# A nanobody against a DUF3768 domain, one design at a time

The nanobody covers a patch of strands, loops and helical residues on its target, a bacterial DUF3768 domain-containing protein. Every structure and binding effect here is inferred by computation, and none is measured.

Target sequence: MDAIMNDVKVQRIALLNDAFRKSGFGVVLTCGVQSVHDLQVLLKAVREFNSFDENNDPYGERDFGRINWFGDKVFWKIDYYNRSMDAWEDPLSPNCQRVLTVMLADEY

Starting nanobody: QLQLVESGGGLVQAGGSMRLSCAASGTLVSYIVGWHRQAPGKQRELVAKIINVLIYYDDSVKGRFTISRDNTKNTVYLQMNSLKVEDTAVYYCAANPVVRPDLKYWGQGTQVTVSS

Predicted complex (target, then binder):
């Protein structure tokens, strides 16, 4: 029972994260990312990202990815914030506010 | 090392308006930025916070206060309208990188005094 419920929760989290990332809404760009080659094409690559495996997505939430981009190592990450943005929020909570950040690996 | 300097505080009559500024020594683009206040004898409390397009207001200031930012000037603002004596406090600007919440920086504070 618990393992089945955990798998269902993880699959639902991943669907919400995919939908959020593909929307392109609310993306935070770090300083380093703003100077990369062809930033708008990079952001499209983030929206379309699908290179998940057990090494980079061990919990299956689809909340982090790495992109090699014209010699830059780029990370993107979704964080889950409560309403006041001072703590982690359950990603299935209706109060959860997602933030997608795109950054260089050396900024992480 | 990010440095934050608040300005714009002072004395204002109840019902009046005031705009606070928080100037940063570097970019705030990838930062969570917030305004906090501490009244005499009370603990510091969150007033408003902004990250990208997400904005939070404490219930006590909703509809009266507006947080905004100008990334080209590395500055965050707090527009305070319909001020009440209860808004009297030292107001602090705080910021942390989105990806490093443990690296929180604080300004020195600016006094806001609302007289009846």
């Amino acid at each position: 029972m618990d393992a089945i419920m955990n798998d269902v929760k993880v699959q639902r989290i991943a669907l919400l994260n995919d939908a959020f990332r593909k929307s392109g809404f609310g993306v935070v760009l770090t300083c380093g990312v703003q100077s990369v080659h062809d930033l708008q094409v990079l952001l499209k690559a983030v929206r379309e990202f699908n290179s998940f495996d057990e090494n980079n997505d061990p919990y299956g939430e689809r909340d982090f990815g790495r992109i090699n981009w014209f010699g830059d190592k780029v990370f993107w990450k979704i964080d889950y914030y409560n309403r006041s943005m001072d703590a982690w929020e359950d990603p299935l909570s209706p109060n959860c506010q997602r933030v997608l950040t795109v950054m260089l690996a050396d900024e992480y | 090392q990010l440095q934050l300097v608040e300005s714009g505080g002072g004395l204002v009559q109840a019902g009046g308006s005031m705009r606070l500024s928080c100037a940063a020594s570097g970019t705030l683009v990838s930062y969570i930025v917030g305004w906090h206040r501490q009244a005499p004898g009370k603990q510091r409390e969150l007033v408003a916070k902004i990250i990208n397009v997400l904005i939070y207001y404490d219930d006590s200031v909703k509809g009266r206060f507006t947080i905004s930012r100008d990334n080209t000037k590395n500055t965050v603002y707090l527009q305070m309208n319909s001020l009440k004596v209860e808004d009297t406090a030292v107001y602090y600007c705080a910021a942390n990188p989105v990806v490093r919440p443990d690296l929180k920086y604080w300004g020195q504070g600016t006094q806001v005094t609302v007289s009846s």

Numbering runs sequentially along each chain, without an antibody scheme. At the start, the binder's CDR1 lies against target Thr30 and Cys31, CDR2 reaches from target Phe25 to Met85, and CDR3 rests on target Thr101 and Met103. Each design is built from and compared with the template, the best design so far.

## 1. Val29→Trp

Problem: What does Val29→Trp do in CDR1?

Solution: It is predicted to diminish binding. Valine only grazes target Leu29 and Gln34, and with tryptophan the nanobody cannot be placed reliably. The large ring may lack room.

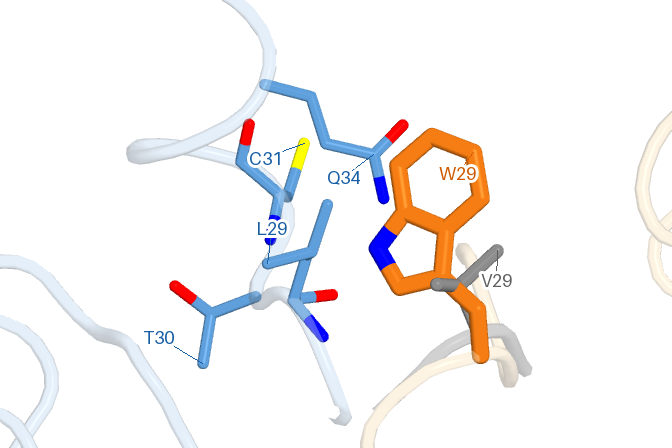
Val29→Trp beside target Leu29, Thr30, Cys31 and Gln34, with the old side chain gray, the new one orange and target residues blue. Each close-up shows one of several predicted models, with close polar atoms joined by dashes; the discussion ignores those that don't recur across predictions.

## 2. Ile51→Trp

Problem: How does Ile51→Trp fare in CDR2?

Solution: This mutation is expected to hurt. Isoleucine nestles against target Met85 and Val99, while the variant has no dependable binding geometry. Tryptophan is probably too bulky for this hydrophobic spot.

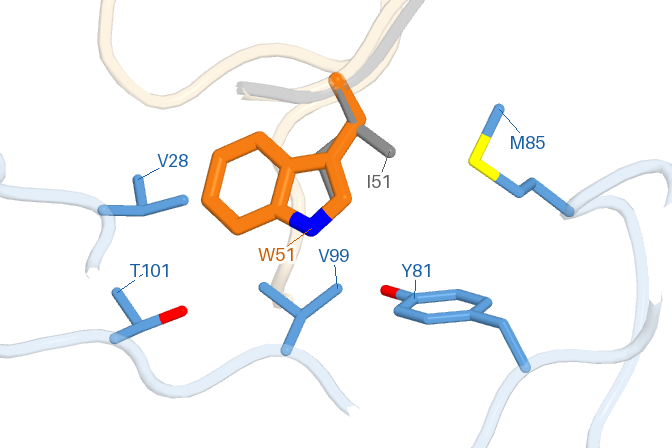
Ile51→Trp overlaid on the template's pose, near target Val28, Met85 and Val99.

## 3. Val98→Tyr

Problem: What follows from Val98→Tyr in CDR3?

Solution: Predicted binding diminishes. Valine brushes target Val28, Tyr81 and Thr101, and tyrosine leaves the complex uncertain. Light contact need not mean space for a ring.

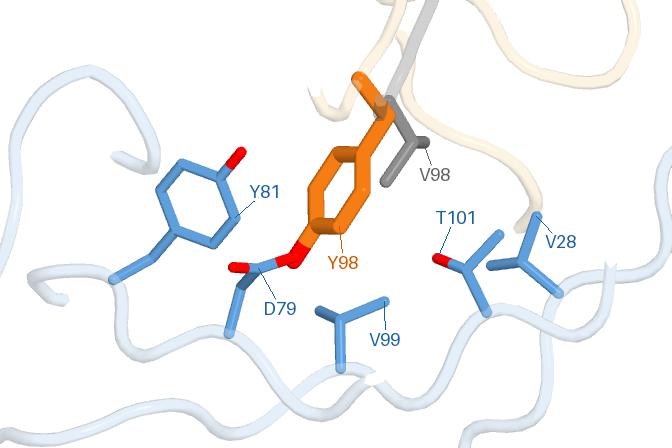
Val98→Tyr with target Val28, Tyr81 and Thr101.

## 4. Val99→Asn

Problem: Does Val99→Asn in CDR3 help or hurt?

Solution: It is expected to hurt. Binder Val99 leans on target Thr101 and Met103; with asparagine, no convincing arrangement emerges. A polar amide plausibly makes a poor partner for methionine.

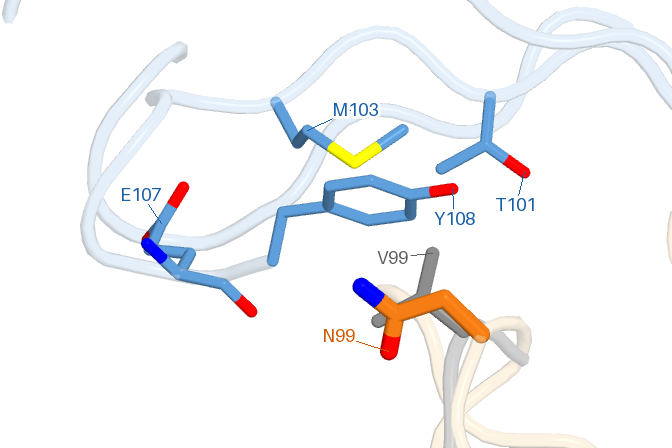
Val99→Asn overlaid on the template's pose, near target Thr101 and Met103.

## 5. Ile50→Trp

Problem: What about Ile50→Trp in CDR2?

Solution: The mutation is predicted to diminish binding. Isolatedly touching the edge of target Met85, isoleucine has little contact to lose, and the variant's placement is unclear. The contacts leave this result unexplained.

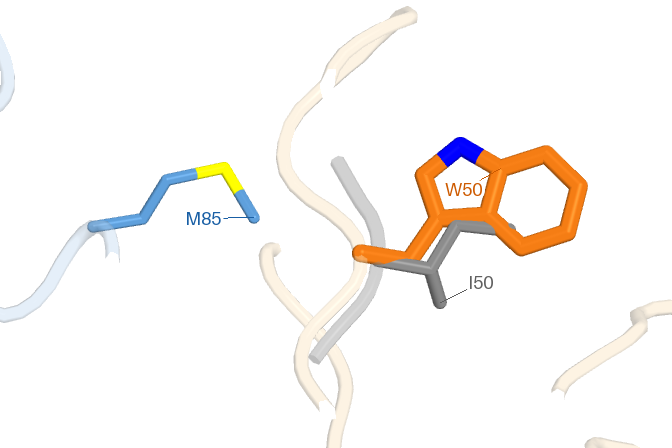
Ile50→Trp overlaid on the template's pose, beside target Met85.

## 6. Ile32→Val, Val98→Trp and Arg100→Leu

Problem: What happens when Ile32→Val in CDR1 joins Val98→Trp and Arg100→Leu in CDR3?

Solution: Together they are expected to hurt. Binder Ile32 and Val98 both skim target Tyr81, while Arg100 has no lasting partner. The variant gives no trustworthy complex, and this design alone cannot apportion the blame.

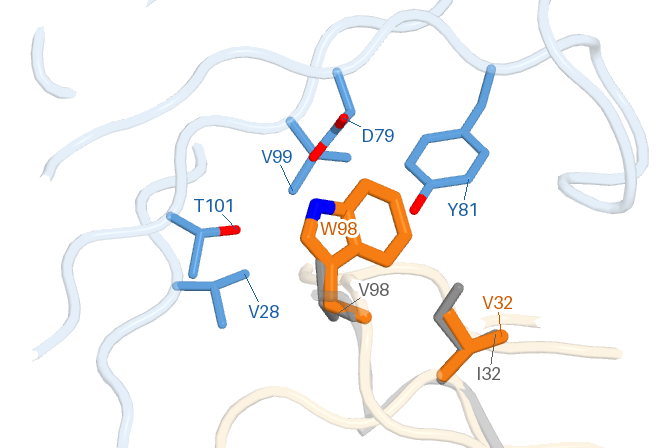
Val98→Trp and Ile32→Val overlaid on the template's pose, near target Val28, Tyr81 and Thr101.

## 7. Arg100→Leu

Problem: What does Arg100→Leu do alone?

Solution: It is predicted to diminish binding. Although arginine holds no target residue steadily, leucine leaves the binding mode unresolved. Direct contacts do not explain this, but positive charge may be useful near acidic target Glu107.

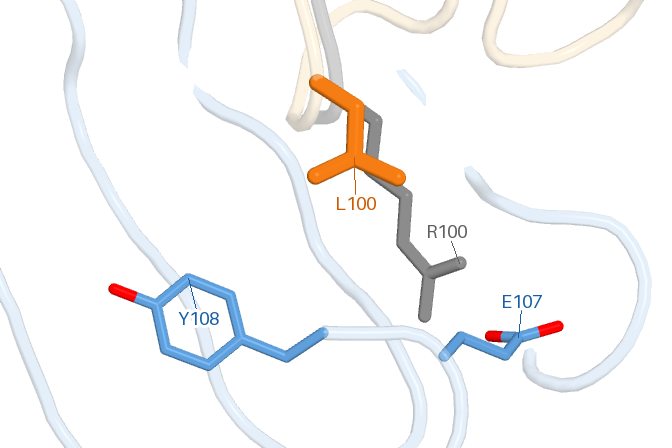
Arg100→Leu with target Glu107 and Tyr108.

## 8. Asn52→Ile

Problem: How does CDR2 respond to Asn52→Ile?

Solution: The swap is expected to hurt, so the starting nanobody remains the template. Asparagine hydrogen-bonds to the backbone of target Gly26 and Val27 and lies against Gly26 and Val28. The variant has no reliable fit, perhaps because a branched, nonpolar side chain sits badly against that backbone.

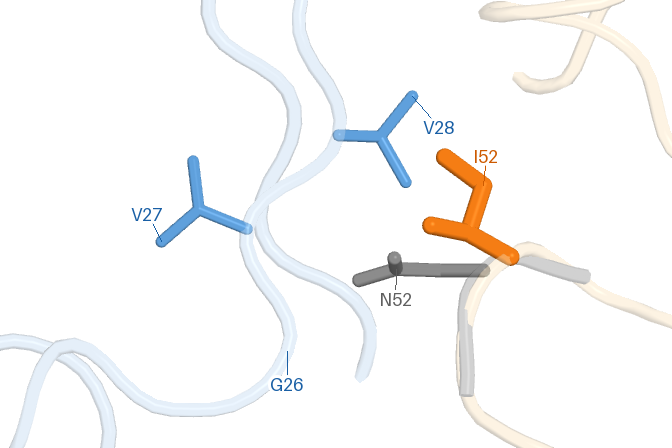
Asn52→Ile overlaid on the template's pose, beside target Gly26, Val27 and Val28.

## 9. Val29→Thr

Problem: What follows from Val29→Thr in CDR1?

Solution: It is predicted to boost binding, and this design becomes the template. Where valine made only glancing contact, threonine hydrogen-bonds to target Gln34 and the backbone of target Leu29. It keeps roughly valine's shape while trading a methyl for a hydroxyl, which likely explains the gain.

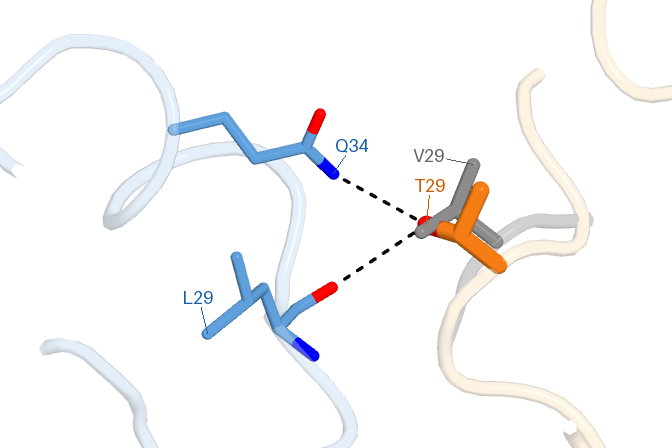
Val29→Thr with target Leu29 and Gln34.

## 10. Tyr56→Asn

Problem: Does Tyr56→Asn in CDR2 help or hurt?

Solution: It is expected to hurt, and tyrosine stays. Both side chains rest on target Ser84, and asparagine adds a hydrogen bond to the backbone of target Arg83. That bond, formed in competition with water, may be worth less than the broad aromatic surface.

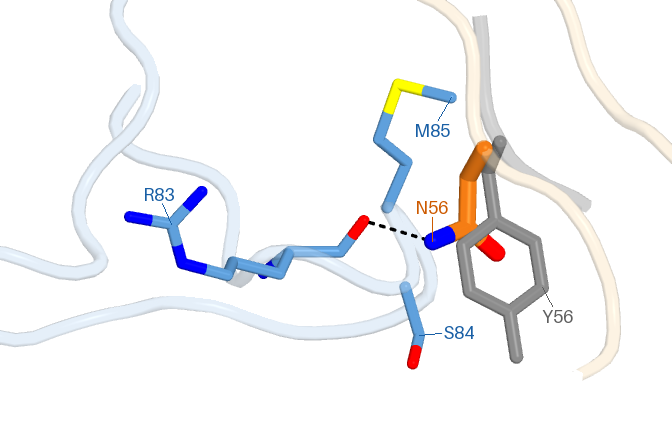
Tyr56→Asn with target Arg83, Ser84 and Met85.

## 11. Ile51→Leu

Problem: What does Ile51→Leu do in CDR2?

Solution: A large boost in binding is predicted, and leucine enters the template. Isoleucine was touching target Val28 and Met85; leucine contacts target Val28 and Val99, while binder Ile32 now meets Met85. The two side chains are isomers, so the benefit presumably comes from shape: moving the branch outward may let the hydrophobic cluster settle better.

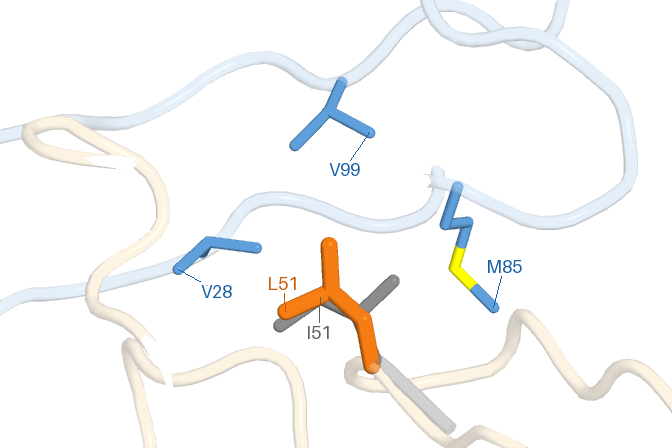
Ile51→Leu with target Val28, Met85 and Val99.

## 12. Asn52→Gly, Arg100→Lys and Pro101→Lys

Problem: What comes of combining Asn52→Gly in CDR2 with Arg100→Lys and Pro101→Lys in CDR3?

Solution: The trio is expected to help, and all three carry forward. Binder Lys101 forms a salt bridge with target Asp79, where proline had no stable contact. Lys100 keeps arginine's charge and just reaches target Asp106 and Glu107. Glycine gives up asparagine's contacts, hydrogen bonds included.

Elsewhere, binder Leu54 gains target Val99, but binder Ile32 leaves target Met85, binder Val99 leaves target Thr101, and a backbone hydrogen bond from binder Val98 to target Tyr81 disappears. The salt bridge could outweigh these losses, though no variant isolates it.

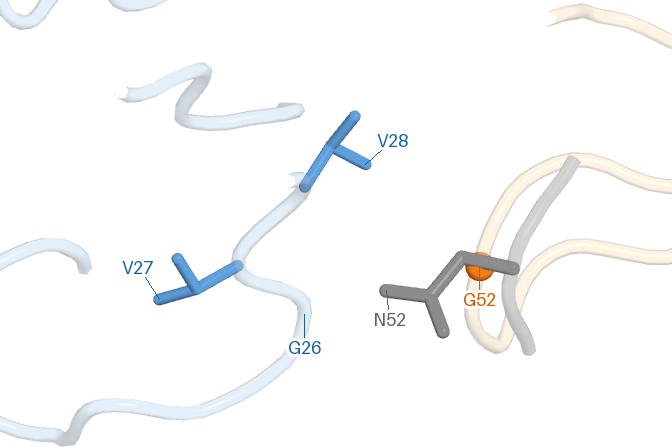
Asn52→Gly with target Gly26, Val27 and Val28.

## 13. Val99→Ile

Problem: How does Val99→Ile fare in CDR3?

Solution: Predicted binding is essentially unchanged, so the template keeps valine. Isoleucine preserves the contact with target Met103 and extends to Glu107. An extra carbon against a charged residue apparently adds little.

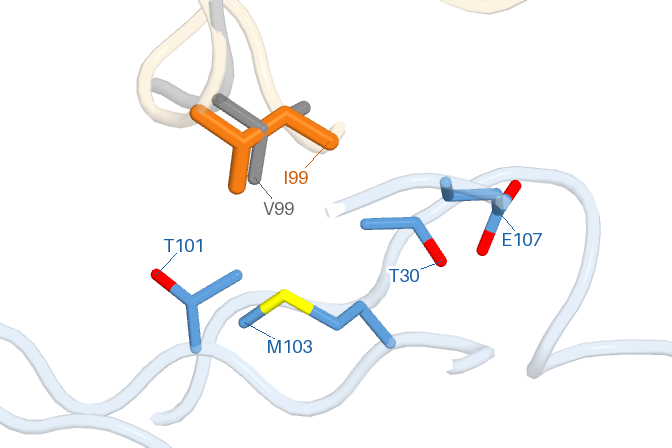
Val99→Ile with target Thr101, Met103 and Glu107.

## 14. Pro97→Asp

Problem: What about Pro97→Asp in CDR3?

Solution: This mutation is predicted to boost binding and joins the template. Neither residue engages the target consistently. However, binder Ile32 regains target Met85 and binder Val99 picks up target Tyr108, while binder Leu54 loses target Val99. The effect seems indirect, perhaps because replacing rigid proline lets the loop rearrange.

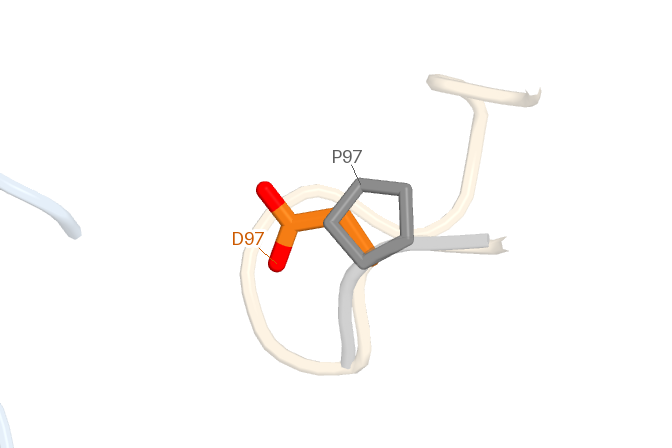
Pro97→Asp, with no target residue near enough to draw.

## 15. Val98→Leu

Problem: Does Val98→Leu in CDR3 help or hurt?

Solution: It is expected to hurt and is dropped. Leucine presses on target Val28, Tyr81 and Thr101, which valine only brushes, and binder Leu51 gains target Met85. The added contacts do not explain the decline; crowding of the loop is one possibility.

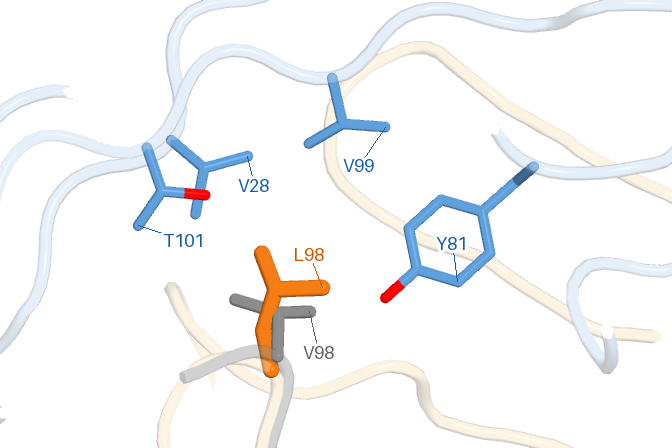
Val98→Leu with target Val28, Tyr81 and Thr101.

## 16. Ile32→Met, Val53→Ile and Val99→Tyr

Problem: What happens with Ile32→Met in CDR1, Val53→Ile in CDR2 and Val99→Tyr in CDR3?

Solution: The set is predicted to diminish binding sharply, and the template stands. Binder Met32 keeps target Met85 but loses Tyr81, while binder Ile53 keeps target Gly26 but loses Phe25. Binder Tyr99 retains target Met103 and Tyr108, adds Thr101 and hydrogen-bonds to Asp79.

Meanwhile, binder Lys101 loses its salt bridge to Asp79, along with its closeness to like-charged target Lys77. Binder Leu51 trades target Val28 for Tyr81, and binder Leu54 gains target Val99. Tyrosine may displace the lysine, but any of the three mutations could contribute.

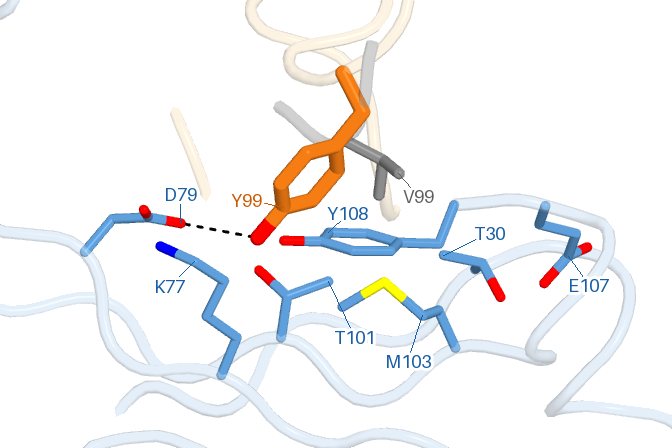
Val99→Tyr with target Lys77, Asp79, Thr101, Met103 and Tyr108.

## What this target wants from a binder

Design 14 ranks best overall and is predicted to bind far better than the start, with a confidently modelled interface. It carries Val29→Thr, Ile51→Leu, Asn52→Gly, Pro97→Asp, Arg100→Lys and Pro101→Lys.

Final nanobody: QLQLVESGGGLVQAGGSMRLSCAASGTLTSYIVGWHRQAPGKQRELVAKILGVLIYYDDSVKGRFTISRDNTKNTVYLQMNSLKVEDTAVYYCAANDVVKKDLKYWGQGTQVTVSS

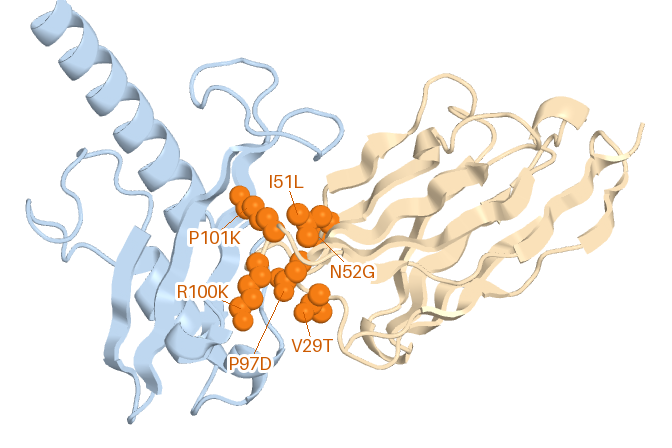
The final complex, with the target pale blue, the binder pale orange and side chains that differ from the start as orange spheres.

The predictions favor moderately sized aliphatic side chains on the target's hydrophobic surface: leucine at binder position 51 against target Val28 and Val99, valine or isoleucine at 99 against target Met103, and valine at 98. The best design also keeps binder Ile32 on target Tyr81 and Met85, Val53 on target Phe25, Tyr56 on target Arg83 and Ser84, and Lys49 bonded to the backbone of target Ser84 and Met85.

Around that core, they favor a small hydrogen-bonding residue at binder position 29, aspartate over proline at 97, and a positive charge at 100. Lysine at 101, facing target Asp79, and glycine at 52 are supported only as part of a combination.

The predictions disfavor tryptophan at binder positions 29, 50 and 51, larger residues at 98, isoleucine at 52, leucine at 100, and asparagine at 56 or 99. On this surface, extra contacts alone do not ensure stronger predicted binding.